Side-chain replacements in a nanobody designed against PilT

The starting design was a nanobody modelled against the archaeal twitching motility protein PilT, with its three CDR loops and part of its framework resting on the target.

Target sequence: MVMRKMKVVADTNFLLMPFQFKINLDAELRRLFGKYEVYVPSAVLEELENIGATDAKAALKLASRYRVVKCPECMEADECVLWVAKSIGGAVMTNDKVLREWARREGLAVVYMRGKSHLVCDGVQ

Starting design: QVQLVESGGGLVQAGGSLRLSCAASGFTDEIIWMAWYRQAPGKEREWVAAILYAVSLTKYADSVKGRFTISRDNAKNTVYLQMNSLKPEDTAVYYCYVSSRSDYWGQGTQVTVSA

All structures and binding outcomes here were computed, and none was measured. Numbering runs sequentially along each chain rather than by an antibody scheme, and residues belong to the binder unless marked as the target's.

In CDR2, A50, L52, L57 and K59 gathered around target W83. In CDR1, I32 lay against target V69 and I88, while W33 lined the target loop from K70 to P72. Framework residues Y37 and W47 met the same loop, and CDR3 reached target R67 and K70. Salt bridges joined E30, K59 and R101 to target K7, E79 and E37, respectively.

The first design combined A50Y and L57E, at positions facing target W83, with D103L, where the aspartate had grazed target K70. These replacements were predicted to weaken binding and were dropped. No reliable pose emerged, but tyrosine may have crowded the space beside target W83.

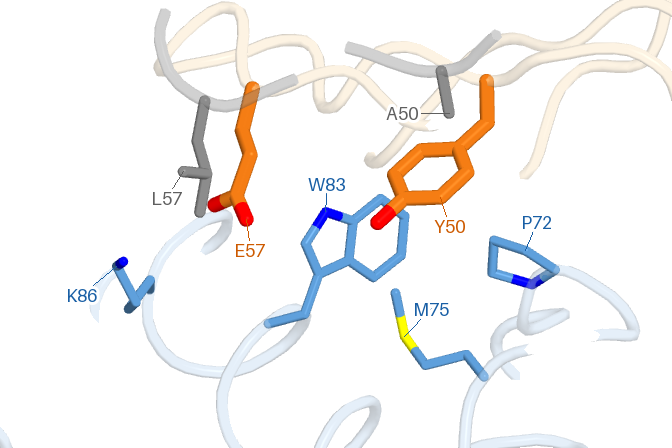
A50Y and L57E near target P72, M75, W83 and K86, with old side chains in gray, new ones in orange and target residues in blue. Here and below, any dashes link polar atoms that lie close in one sampled model; the text counts only contacts that most of the models share.

Next came E30M and W33F. E30 had paired with target K7, and W33 had hydrogen-bonded to the backbone of target K70. The variant was a worse predicted binder than the starting design. Its placement was uncertain, though methionine cannot form that salt bridge and a phenylalanine ring has no hydrogen-bond donor.

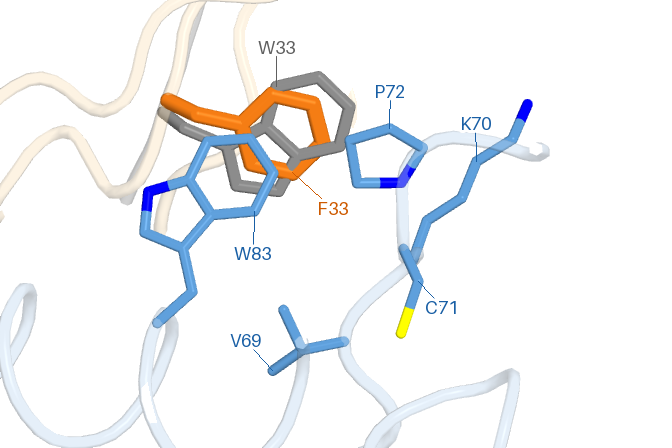
W33F beside target K70, C71, P72 and W83.

W33Y changed the same loop contact, together with L52I and L57W at the leucines on target W83. When these were introduced, predicted binding improved greatly, and this became the best design so far. Y33 kept the hydrogen bond and now leaned on target W83. I52 touched target W83, K86 and S87, while W57 spanned target W83, K86 and E106. Broader coverage of this helical surface may explain the shared gain.

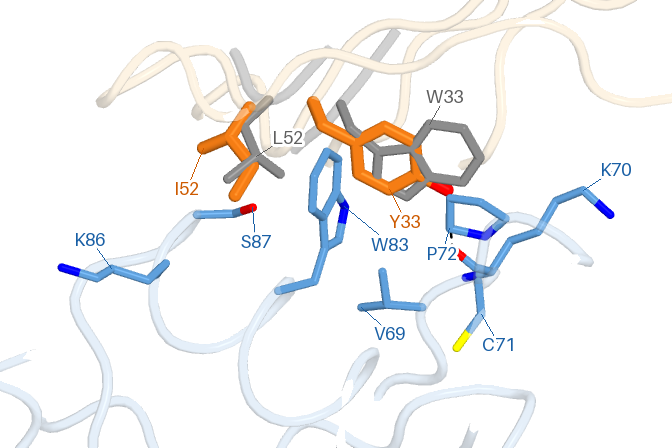
W33Y and L52I among target K70, P72, W83, K86 and S87.

I32L altered the residue on target V69 and I88, and S99E replaced a serine that skimmed target V69. In the modelled complex, this variant bound far less favorably than the best design so far. It had no dependable pose, so contacts could not explain the loss.

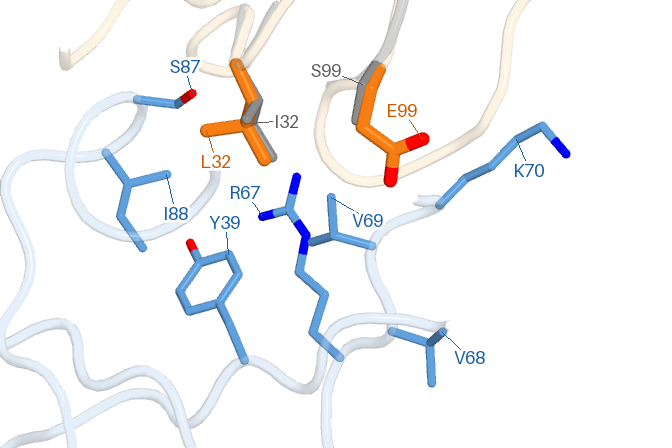
I32L and S99E laid onto the earlier pose, near target V69, K70 and I88.

Another design carried Y33D, I52F, K59D and R101F. Y33, I52 and K59 had all touched target W83, while K59 and R101 had paired with target E79 and E37. The replacements sharply weakened predicted binding. The geometry was unresolved, but losing the ring at 33 and putting an acid near target E79 were plausible costs.

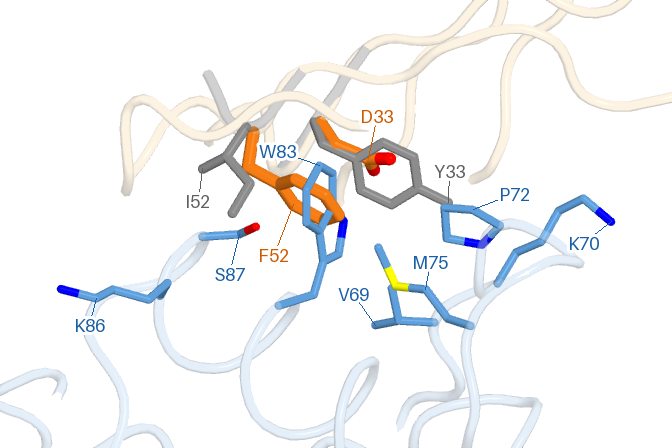
Y33D and I52F laid onto the earlier pose, near target K70, W83 and S87.

I32T and S99D changed residues next to target V69, while A50V and Y97H changed those on target W83 and K70, respectively. This variant was a much worse predicted binder than the best design so far and could not be placed reliably. Threonine may have been too small and polar for the hydrophobic patch facing position 32.

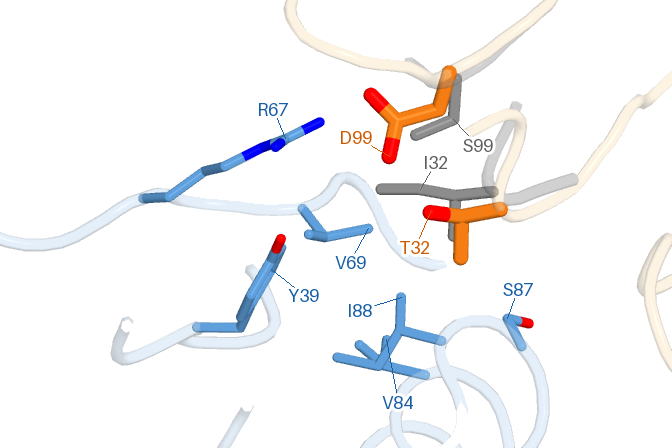
I32T and S99D laid onto the earlier pose, near target R67, V69 and I88.

Y33F and Y97F removed the hydroxyls from tyrosines at target K70, and S100Y replaced a serine whose backbone bonded to target R67. With these introduced, computed binding declined steeply. No trustworthy pose was found, though phenylalanine at 33 would again have lacked the donor for the target backbone.

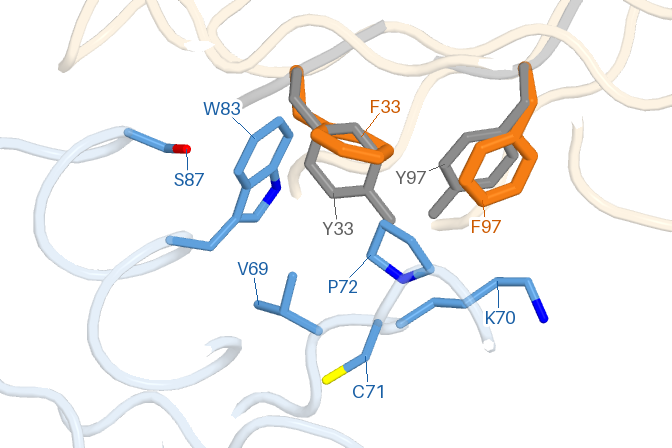
Y33F and Y97F laid onto the earlier pose, near target K70, P72 and W83.

The next design combined I32K, facing target V69 and I88, and A50S, facing target W83, with Y97R and D103E near target K70. It was modelled as binding far less favorably, with no settled placement. A lysine on hydrophobic surface and an arginine beside a target lysine could both have been costly.

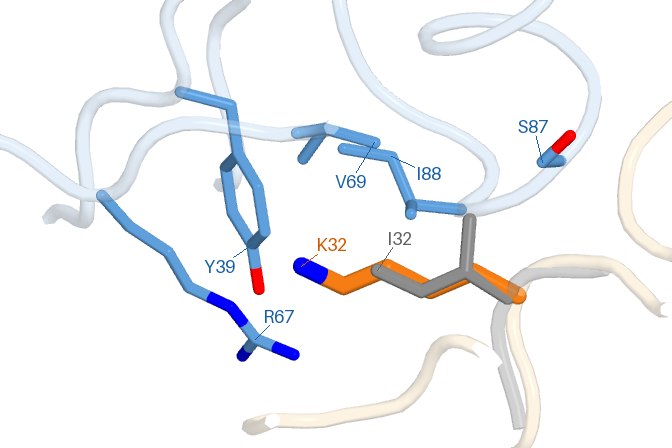
I32K laid onto the earlier pose, near target V69, S87 and I88.

I51R, A54F and S99E replaced residues that only brushed target W83, S87 and V69, respectively, and I52F enlarged one seated on target W83, K86 and S87. Together they greatly weakened predicted binding. The new contacts were uncertain, but CDR2 may have lacked room for so much bulk.

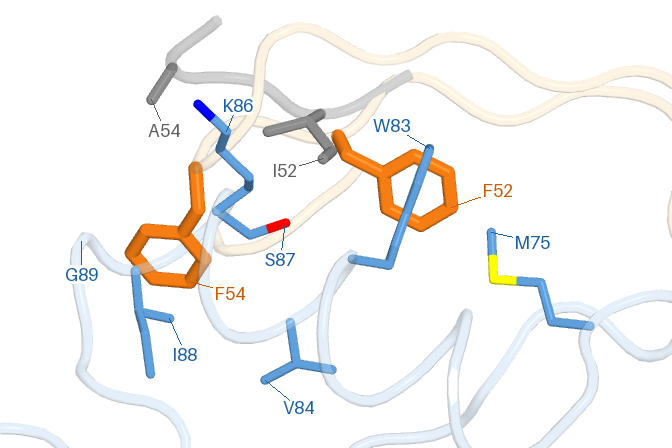
I52F and A54F laid onto the earlier pose, near target W83, K86 and S87.

I32L was then paired with Y33W. I32 had rested on target V69 and I88, and Y33 had linked target K70 and W83. The variant was a far better predicted binder and became the best design so far. L32 kept the isoleucine's partners, while W33 held the hydrogen bond and covered target K70, C71, P72 and W83. Elsewhere, K59 gained packing against target E79, and Y37 lost it against target K70. The larger ring probably helped by bridging loop and helix. I32L had fared poorly alongside S99E, a reminder that a combined result cannot be assigned to each replacement.

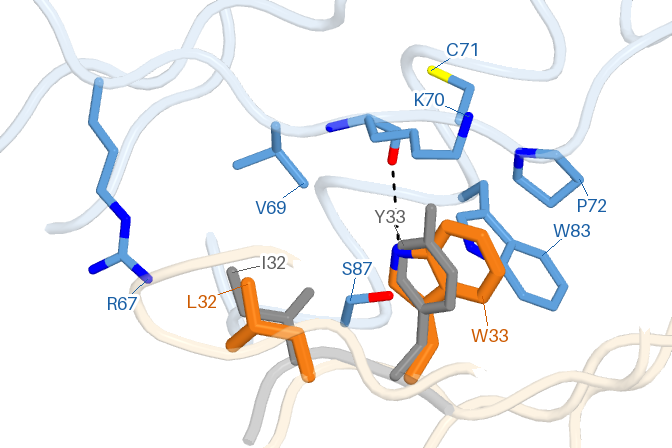
Y33W and I32L beside target V69, K70, C71, P72 and W83.

On this new base came L32W, I51V, Y97F and S99A. L32 had lain on target V69 and I88 and Y97 on target K70, while I51 and S99 made only glancing contact. When these were introduced, predicted binding fell sharply. W32 additionally reached target W83 and S87, and F97 stayed on target K70, but V51 and A99 made no lasting contact. S100 lost its bond to target R67, and K59 its packing against target E79. The bulky W32 may have shifted the binder.

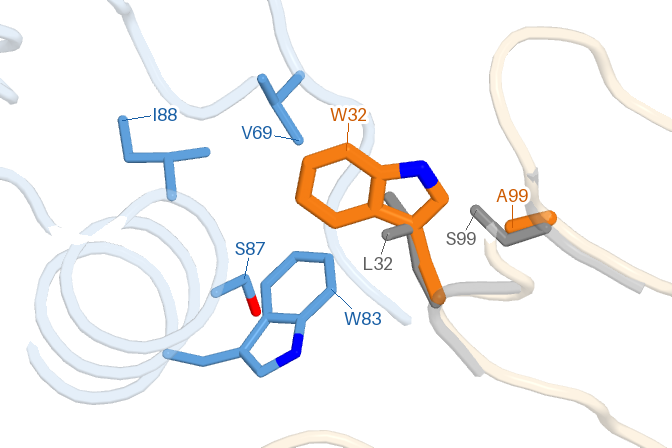
L32W and S99A near target V69, W83, S87 and I88, with the old binder laid onto the new pose.

I52L changed a residue on target W83, while K59Q, S100D and R101K changed the polar partners of target E79, R67 and E37, respectively. In the computed complex, binding was far less favorable. L52 kept the same neighbors, but Q59 and K101 lost the salt bridges and D100 disengaged, leaving K101 near the positive target R67. E30 also parted from target K7, and L32 from target I88. The lost charge pairs were a likely cause.

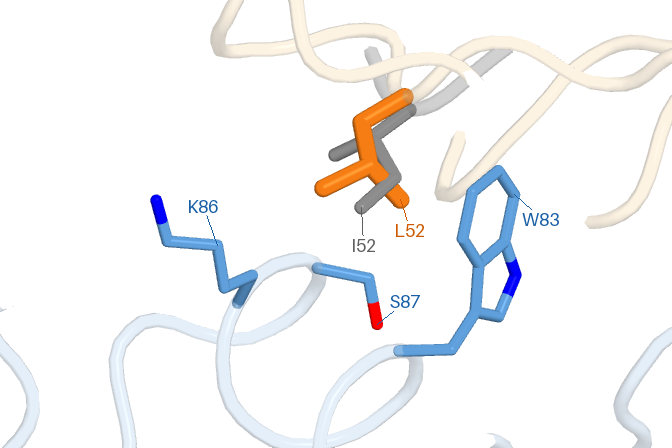
I52L against target W83, K86 and S87.

Y53I, W57D, S99E and D103E followed. Y53 had no consistent partner, W57 by then lay on target L82, W83 and K86, and S99 and D103 grazed target V69 and K70, respectively. The replacements strengthened predicted binding, and all were carried forward. D57 formed a salt bridge with target K86, despite the nearby acidic target E106. E99 lay along target V69 and K70 and hydrogen-bonded to the latter's backbone, while E103 paired with that lysine's charge. I53 remained uninvolved. The added acids probably suited the target lysines well enough to outweigh lost packing, including that of Y97 on target K70 and K59 on target E79.

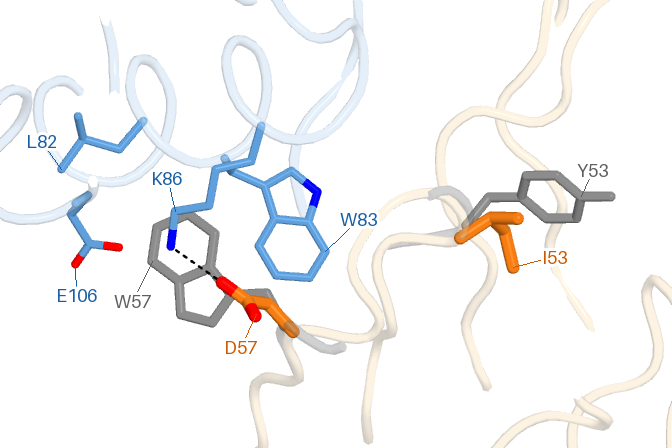
W57D and Y53I with target L82, W83, K86 and E106.

S100D and R101E put acids at positions that both contacted target R67. The variant was about as good a predicted binder as the best design so far and was not kept. E101 turned a like-charge encounter with target R67 into a salt bridge, but D100 lost the backbone bond and E30 lost target K7. Gains and losses may have cancelled.

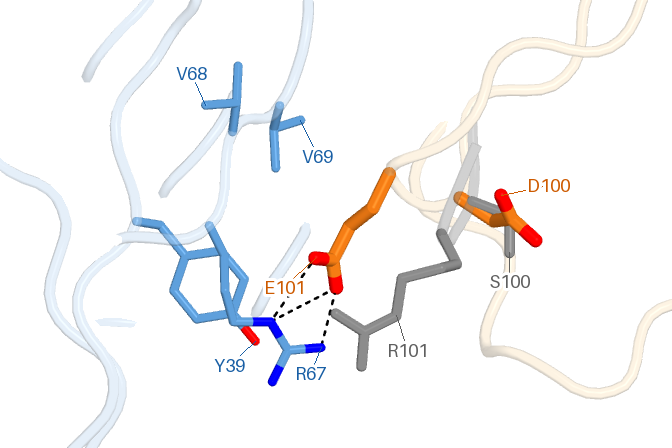
R101E and S100D near target Y39, R67 and V69.

E30D shortened the partner of target K7, while E99Q and E103D altered those of target K70. With these introduced, predicted binding held roughly steady, and the best design so far was retained. D30 scarcely reached target K7, Q99 kept its packing without the hydrogen bond, and D103 preserved the salt bridge. These positions seemed to tolerate conservative changes.

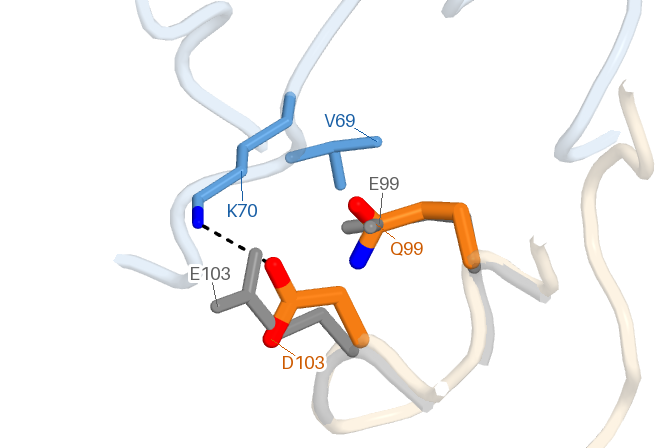
E99Q and E103D beside target V69 and K70.

A50Y and I52R enlarged residues lying on target W83. The variant was modelled as binding far less favorably, and its pose was unreliable. Tyrosine may again have been too large, and arginine would have brought positive charge near target K86.

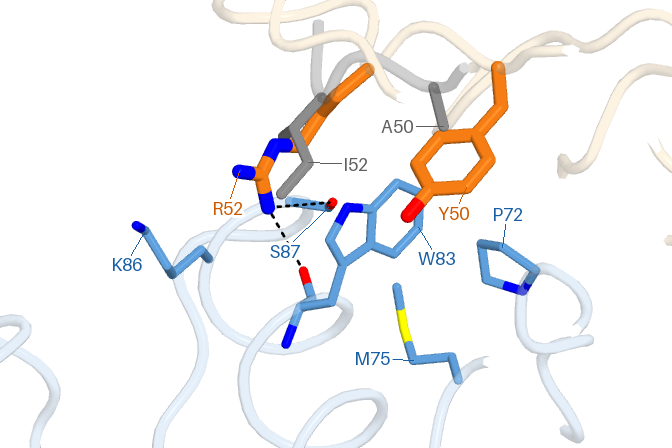
I52R and A50Y near target M75, W83, K86 and S87.

D57N and E103G removed the acids paired with target K86 and K70. The replacements greatly weakened predicted binding. Neither new residue held a contact, L32 moved from target I88 to target W83, and W47 and A50 lost their packing on target P72 and W83, respectively. One or both salt bridges had probably helped hold the binder in position.

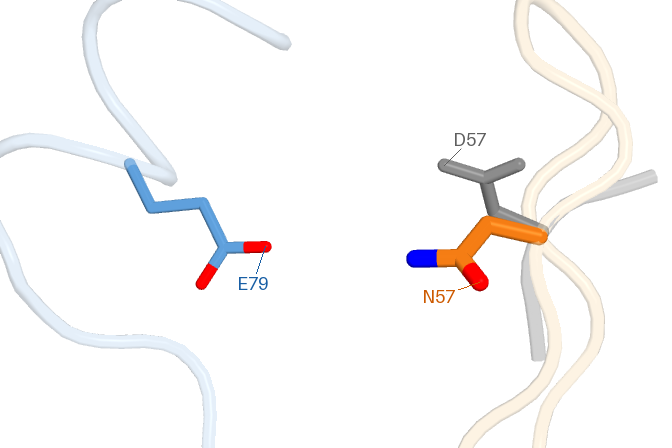
D57N with target E79, the old binder laid onto the new pose.

E30Q neutralized the partner of target K7, and L32Q put an amide where leucine had touched target V69, S87 and I88. This variant was a much worse predicted binder than the best design so far. Q30 hydrogen-bonded to target K7 and the backbone of target S87, and Q32 stayed on target V69 and I88. Because earlier designs had lost the E30 salt bridge with little net effect, a polar group on this hydrophobic patch was the likelier cost.

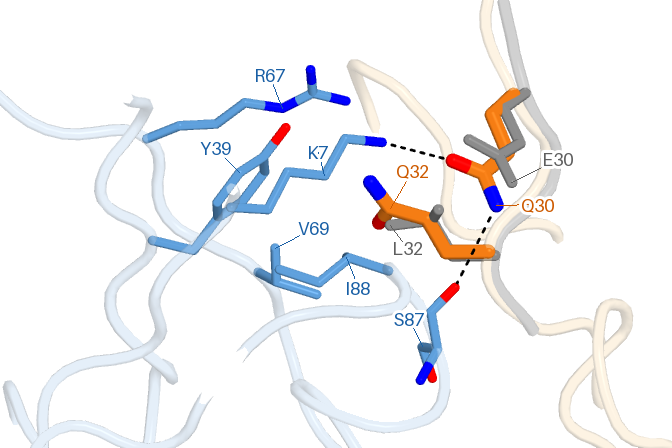
L32Q and E30Q near target K7, V69, S87 and I88.

The best design overall differed from the start by I32L, L52I, Y53I, L57D, S99E and D103E. It was predicted to bind far better than the starting design, with a confidently modelled interface.

Final design: QVQLVESGGGLVQAGGSLRLSCAASGFTDEILWMAWYRQAPGKEREWVAAIIIAVSDTKYADSVKGRFTISRDNAKNTVYLQMNSLKPEDTAVYYCYVESRSEYWGQGTQVTVSA

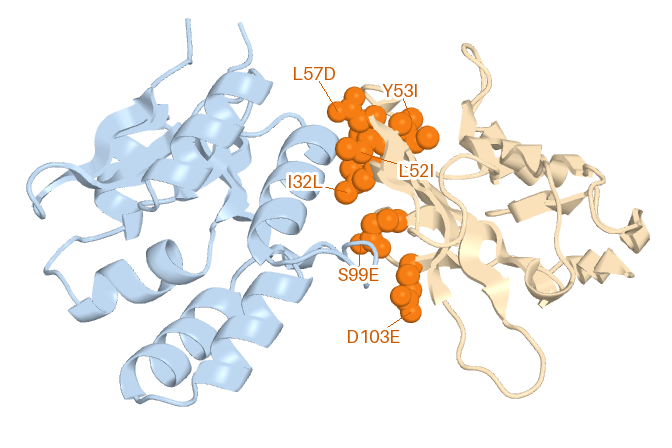
The final complex, with the target pale blue, the binder pale orange and side chains that differ from the start as orange spheres.

The predictions favored a close-fitting hydrophobic center bordered by complementary charges, although replacements always came in groups, so each preference is an inference. At the center, they favored tryptophan at 33 to span target P72 and W83 and bond to the backbone of target K70, and a medium aliphatic residue such as leucine at 32 for target V69 and I88. Small A50 and aliphatic I52 suited target W83, while Y37 and W47, never varied, supported the target loop.

Around that center, the predictions favored acids at 57, 99 and 103 for target K86 and K70, and lysine at 59 for target E79. Positions 30, 100 and 101 appeared more forgiving. The models disfavored designs with polar or very bulky residues at 32, phenylalanine or aspartate at 33, or added bulk at 50 and 52, as well as the loss of the charges at 57 and 103 together.